# Designing a Minibinder for a Bacterial VOC Family Protein

A glycine lies just past the end of a helix in this bacterial VOC family protein. It has no side chain, so a binder can come right up to the backbone there. The starting design, a 70-residue minibinder, lays two helices across the surrounding surface.

Target: MGAKYAHTNLIARDWRRLATFYERVFGCTPASQERDLSGKWIEDATTIDGVHIRGIHLLLPGWGSSGPTLEIFQYSPQGPELSKEINRLGFGHIAFRVDDVEAVRRAVIANGGRDYGEQVTTRIPGEGAITFVYMADPEGNIIELQSWAAEESRGTTNRPPASSWGG

Starting binder: MPETLWDRMSPGEREAYKALMARLDDEYDEASAEQQKFIAAGDPEAADVALDEMKAIARVILKLKKRVFN

The predicted pose of the binder on its target:
Amino acid sequence: MGAKYAHTNLIARDWRRLATFYERVFGCTPASQERDLSGKWIEDATTIDGVHIRGIHLLLPGWGSSGPTLEIFQYSPQGPELSKEINRLGFGHIAFRVDDVEAVRRAVIANGGRDYGEQVTTRIPGEGAITFVYMADPEGNIIELQSWAAEESRGTTNRPPASSWGG
Amino acid sequence: MPETLWDRMSPGEREAYKALMARLDDEYDEASAEQQKFIAAGDPEAADVALDEMKAIARVILKLKKRVFN
């Protein structure tokens, strides 16, 4: 009986708009019915009197239908909006492995996100070459786009491809 | 408390359900790869068609889970 990762949660001002972003850019599709939560049980769980939560779970791509989800909730009342800096203490960012980082970067911008950092390619000893960029989704949450390349034509890796270990 | 369909299914029926879900996962992954291909080509309309396919598969998966476990 080991632990199994269930979801990462995002708190959104507009959960439908944010869900659409993740659908269109990454193919995260509905993994649950829409949530519409209220009552003493959720007030007790959240410690917020009169709380009402709407939202959805989206399936994260690459893990099958039993895999982890991205849970996007919209609260009423809404909590304070804190600055979203890459080095702020706490939960930092989530990452998606993609085939073409530059193309997905453009899709992020086209769907209401924005640049955060510059795109870089660097070699990680023992792991291969990573191309990555930090971006922000339409509500300012930091996301990482990444792709890995091995030196397949010139050598052998001693480890499984990064897609087996990225998570 | 009513039993779920899963509780009433035979081991063979449970294996058939798992095989069906694995096939749907494979079809989903193929559509996901197509979406990323069209994003790379700068063709958002074709990417949205692939996304619609992914959503259709996801709806079937959700309905099956609801029938079997609800």

All structures here are computed models, and all binding outcomes are predicted from them. Each round mutates the baseline, meaning the best design so far, and is compared with it.

## The two helices

Problem 1. Binder K55 forms a salt bridge with target E23, while binder K65 rests against target S65 and hydrogen-bonds to its backbone. What does K55L/K65G do?

Solution. The variant is predicted to bind worse and is dropped. L55 touches target T29, and G65 makes no lasting contact. Losing either lysine's polar interactions could be responsible.

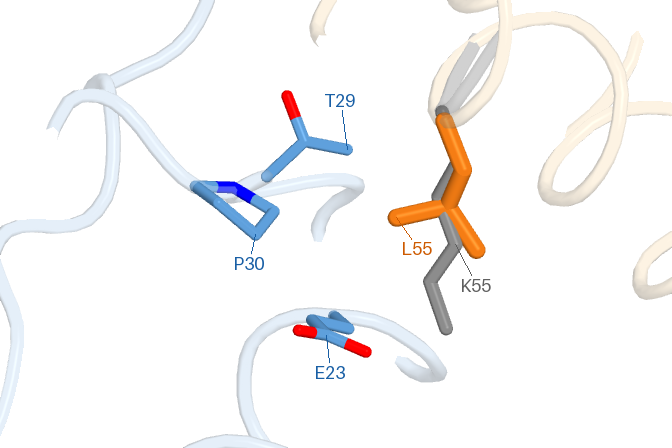
K55L near target E23, T29 and P30, with the old side chain gray, the new one orange and target residues blue. Throughout, dashed lines are the polar contacts of just the one model drawn; a bond that most other predictions lack is treated as absent in the text.

Problem 2. On the first helix, binder Q35 hydrogen-bonds to the backbone of target E23, R24 and G27. Binder A40 grazes target D100 and A103. How does Q35H/A40I fare?

Solution. It is predicted to bind better and becomes the baseline. H35 keeps the bond to target R24 and leans on F26, while I40 lies against target D99, D100 and A103. Binder I39 loosens from target V104. The added packing probably helps, though neither mutation can be credited alone.

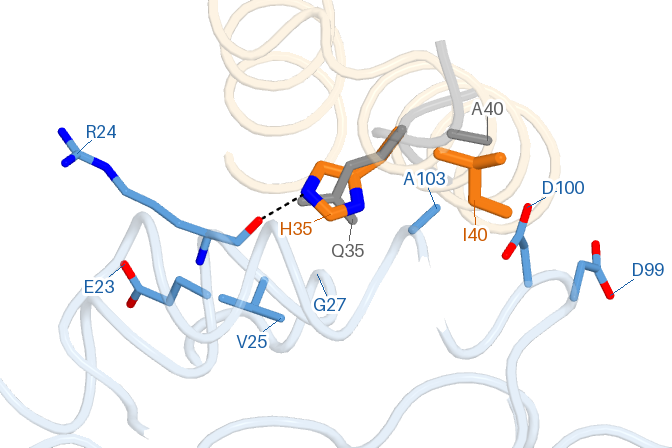
Q35H/A40I with target E23, R24, G27, D99, D100 and A103.

Problem 3. Binder A58, on the second helix, only just reaches target T29 and P30. What follows from A58L?

Solution. The mutation is expected to help and is carried forward. L58 nestles against target T29, A31 and L59, plausibly filling space that alanine leaves empty. Binder L51 also gains target G27, and binder K65 gains hydrogen bonds to target S65 and S66. Binder K55 loses packing against target E23 but keeps the salt bridge.

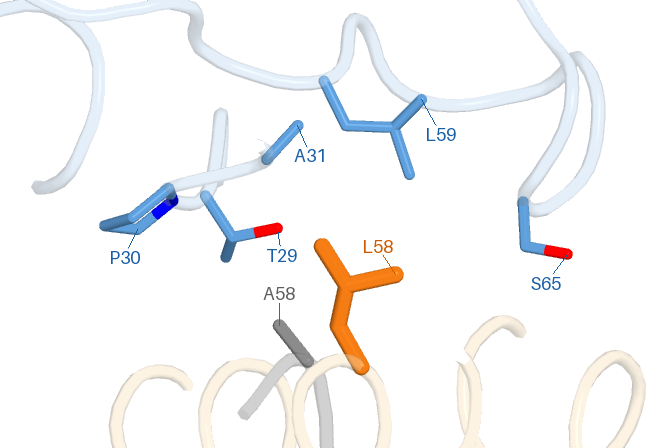
A58L among target T29, P30, A31, L59 and S65.

Problem 4. Binder K55 now pairs with target E23 and lies along T29 and P30. What happens with K55L alone?

Solution. It is predicted to be damaging, so lysine stays. L55 retains only target P30. Binder Q36 moves its hydrogen bond from target V25 to D99, and binder L51 leaves target R24. The lost charge pair is a likely cause.

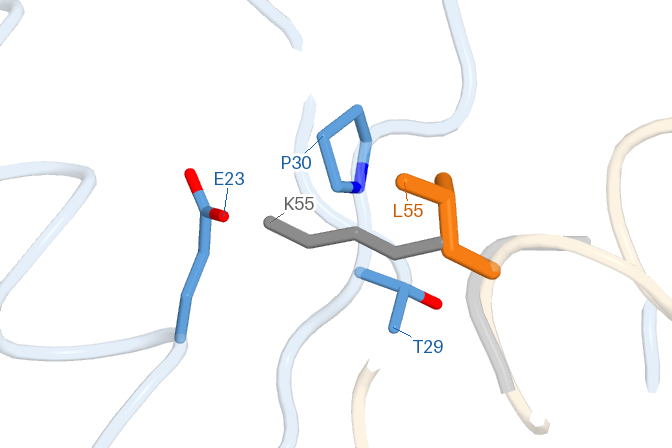
K55L beside target E23, T29 and P30.

Problem 5. Binder D25 hydrogen-bonds to target S65. Binder H35 bonds to the backbone of target R24 and contacts F26. What about D25T/H35L?

Solution. Predicted binding is far worse, and the baseline stands. The binder cannot be placed reliably, so its new contacts are unknown. Leucine's side chain cannot hydrogen-bond, which may matter, but D25T could also contribute.

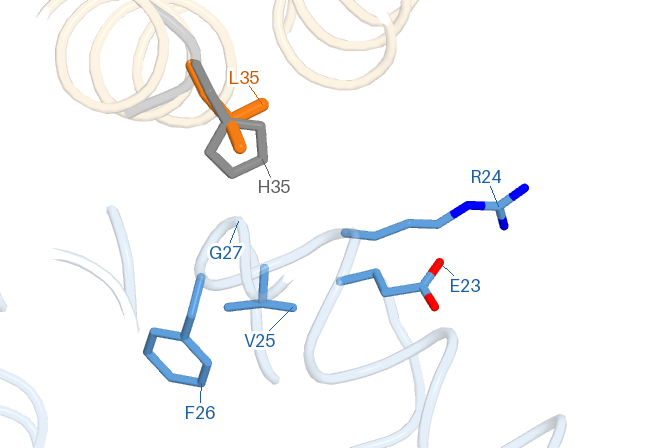
H35L laid onto the earlier design's pose, near target E23, R24, V25, F26 and G27.

Problem 6. Binder K18 has no persistent partner on the target, and binder L58 contacts target T29, A31 and L59. Where does K18E/L58A lead?

Solution. The pair is expected to hurt and is discarded. E18 finds no partner either, A58 merely brushes target T29 and P30, and the contact changes of round 3 are reversed. That points to the loss of leucine.

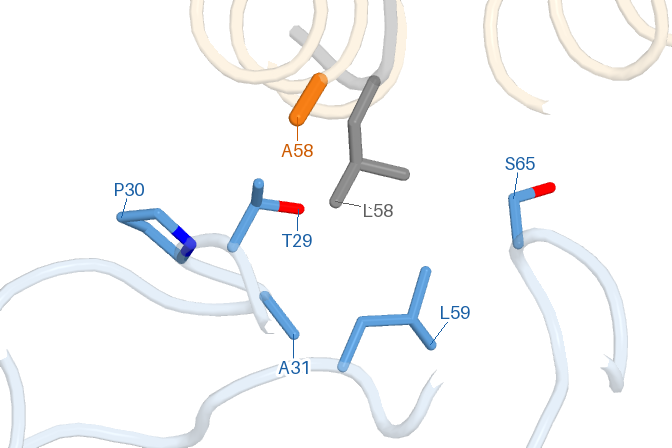
L58A among target T29, P30, A31, L59 and S65.

## The rim and outer surface

Problem 7. Binder I39 skims target R24, V25, V104 and A107. What does shortening it with I39V do?

Solution. The mutation is predicted to be tolerated, leaving the baseline unchanged. V39 still skims all but target V104, and binder D48 gains a salt bridge with target R24, to no clear benefit. Such light contact apparently does not need isoleucine's extra carbon.

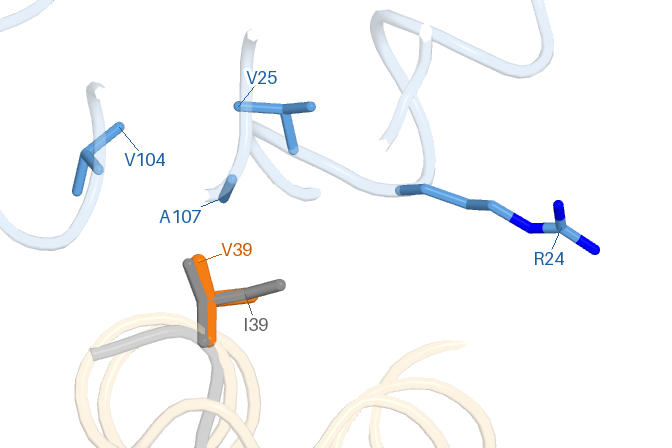
I39V facing target R24, V25, V104 and A107.

Problem 8. Binder D25 bonds to target S65, and binder L62 sits against target A31. How does enlarging both with D25E/L62F turn out?

Solution. Predicted binding is about the same, and neither mutation is kept. E25 retains the bond to target S65, adding packing and a backbone bond there. F62 still meets target A31, while binder L58 trades target A31 for S65. New contacts need not bring a net gain.

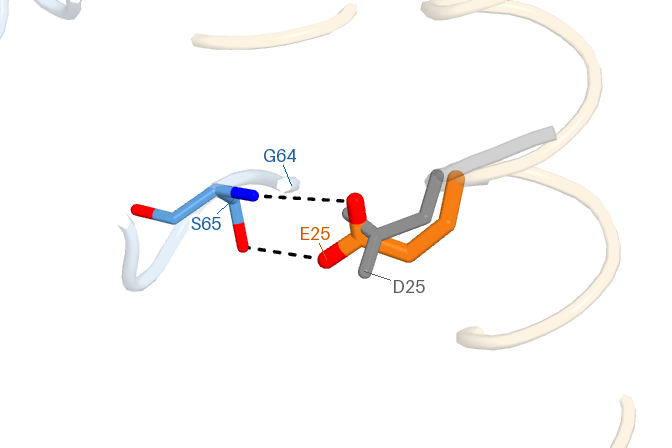
D25E next to target G64 and S65.

Problem 9. Binder E3 lies in a loop, with no stable hold on the target. What is the effect of E3P?

Solution. The prediction is neutral, so E3 remains. Proline restricts the backbone but also makes no lasting contact, which probably explains the result.

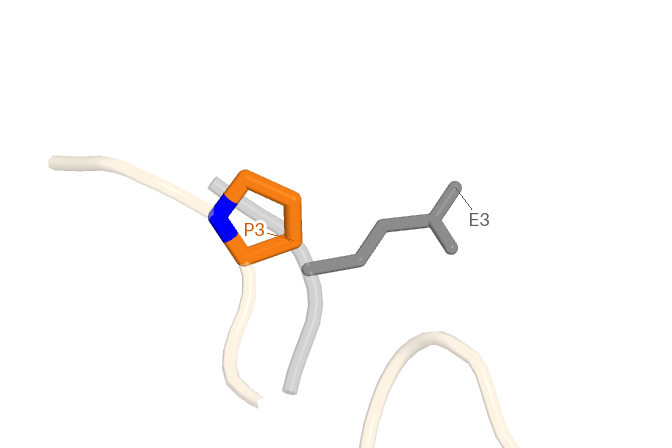
E3P, with no target residue near enough to draw.

Problem 10. Binder I39 lightly touches target R24, V25, V104 and A107. How does I39K compare with the baseline?

Solution. It is predicted to be severely damaging and is set aside. K39 bonds to the backbone of target R24 and contacts A107, but binder H35 loses target F26 and binder L51 loses target G27. A positive charge may be ill suited to a largely nonpolar patch beside an arginine.

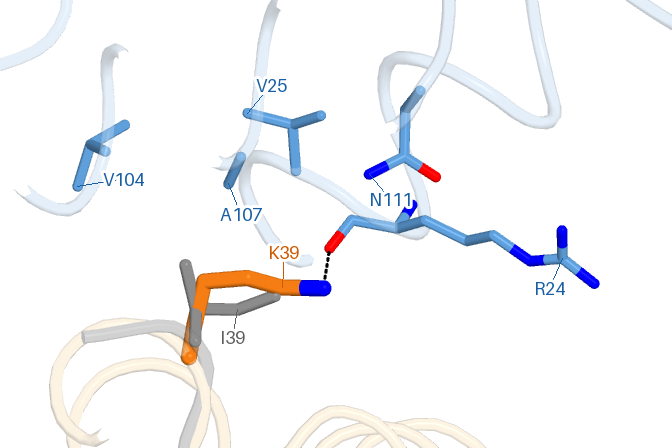
I39K facing target R24, V25, V104, A107 and N111.

Problem 11. Binder K63, on the second helix, has no regular target contact. Does K63S matter?

Solution. Little change in binding is expected, and the baseline holds. S63 does not engage the target either, so there is presumably little to gain or lose.

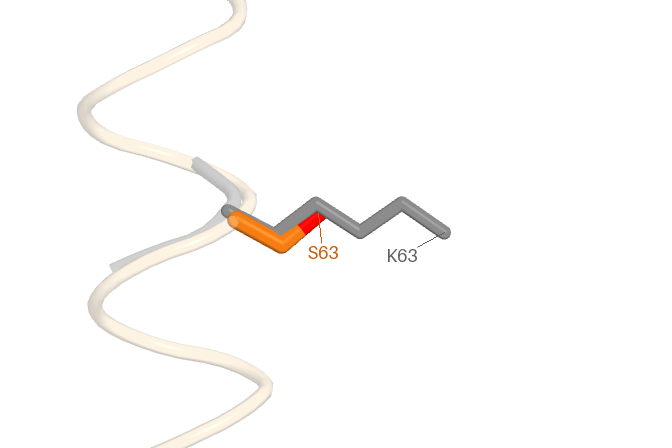
K63S, with no target residue within drawing range.

Problem 12. Binder R14, on the first helix, lacks a consistent target partner. What comes of R14Q?

Solution. It is predicted to be tolerated but is not adopted. Q14 is likewise unpartnered, suggesting that this charge contributes little.

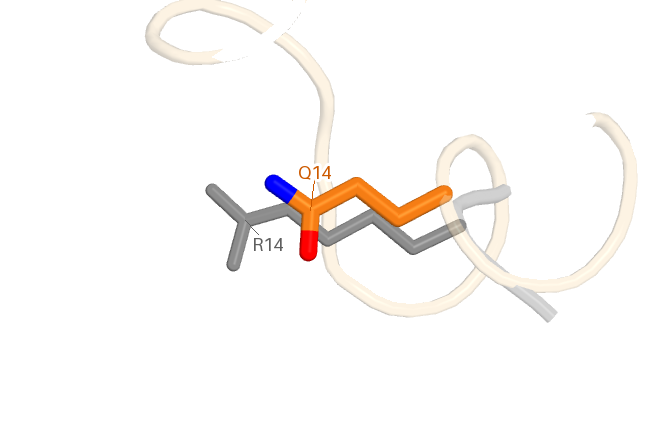
R14Q, with no target residue close enough to show.

## Around the end of the target helix

Problem 13. Binder H35 engages target F26 and the backbone of R24, while binder I39 brushes target R24, V25, V104 and A107. What does H35I/I39M bring?

Solution. It is expected to hurt badly and is rejected. No trustworthy placement emerges, so there are no contacts to read. As in round 5, position 35 loses its hydrogen-bonding side chain, a suggestive pattern, although neither round isolates it.

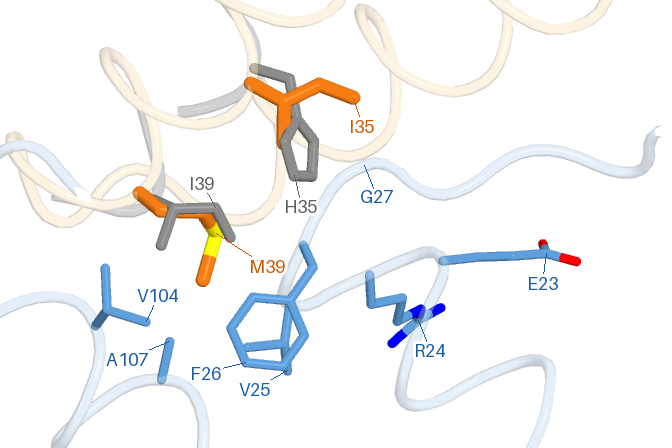
H35I/I39M with target R24, V25, F26, G27, V104 and A107.

Problem 14. Binder K55 bridges to target E23 and runs along T29 and P30. How does an aromatic ring do here, in K55W?

Solution. The variant is predicted to bind worse, so K55 is retained. W55 keeps target T29 and P30 but cannot form the salt bridge, and binder L58 loses target A31. Bulk seems a poor substitute for charge here.

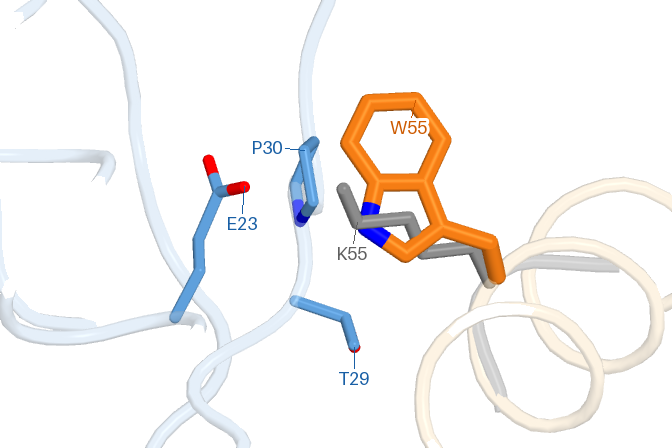
K55W beside target E23, T29 and P30.

Problem 15. Binder M54 covers target G27 and T29, next to binder K55 and its salt bridge to target E23. What results from M54A/K55E?

Solution. Predicted binding is much worse, and both mutations are dropped. A54 hardly reaches target T29. E55 still contacts target T29 and P30 but puts a negative charge near E23. Binder Q36 shifts from target V25 to V98 and D99, and binder L51 leaves target R24. Repulsion and lost packing may both contribute.

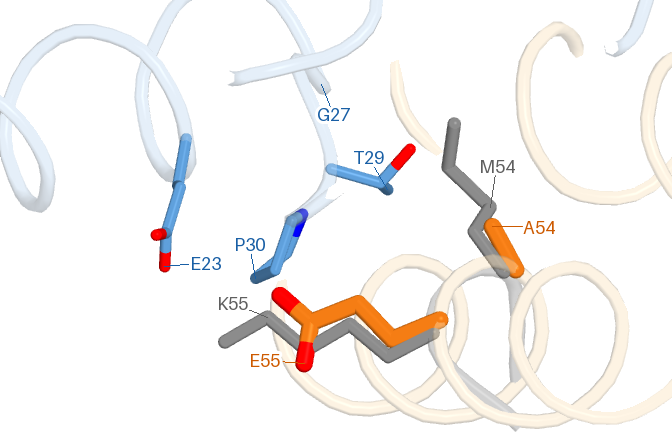
M54A/K55E with target E23, G27, T29 and P30.

Problem 16. Binder I39 grazes the patch around target V25 and A107, and binder L51 rests on target E23, R24 and G27. What about I39L/L51Q?

Solution. The pair is predicted to be highly damaging and is not kept. L39 settles against target V25 and A107, and binder I40 gains target V104. However, Q51 holds only target E23, and binder M54 loses target T29. Poorer nonpolar packing at position 51 is a plausible cause, though I39L cannot be excluded.

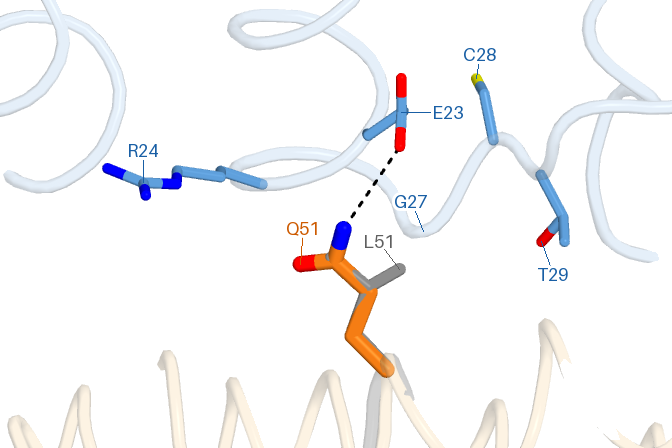
L51Q near target E23, R24, G27, C28 and T29.

## The whole interface

The best design comes from round 3 and carries Q35H/A40I/A58L. It is predicted to bind far better than the start, with a confidently modelled interface.

Final binder: MPETLWDRMSPGEREAYKALMARLDDEYDEASAEHQKFIIAGDPEAADVALDEMKAILRVILKLKKRVFN

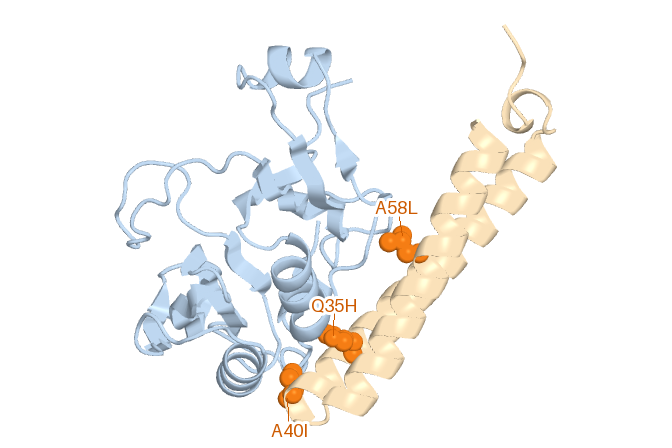
The final complex, with the target pale blue, the binder pale orange and side chains that differ from the start as orange spheres.

The predictions favor nonpolar coverage of the target's glycine loop and its neighbors. The clearest case is leucine at binder position 58, against target T29, A31 and L59. Binder L51 and M54 over target G27, and binder I40 near target A103, also appear useful, though they change only in paired mutations.

Among polar contacts, the models favor a positive side chain at binder position 55 opposite target E23, and probably a hydrogen-bonding one such as histidine at 35. Binder D25 and K65 bond to target S65. Binder Y28 and Q36 bond to target T29 and V25 respectively, but are never varied.

The predictions argue against removing or reversing the charge at binder position 55, shrinking 58 to alanine, or placing lysine at 39, where isoleucine or valine serves. More tentatively, they disfavor an aliphatic residue at 35, a polar one at 51 and a small one at 54.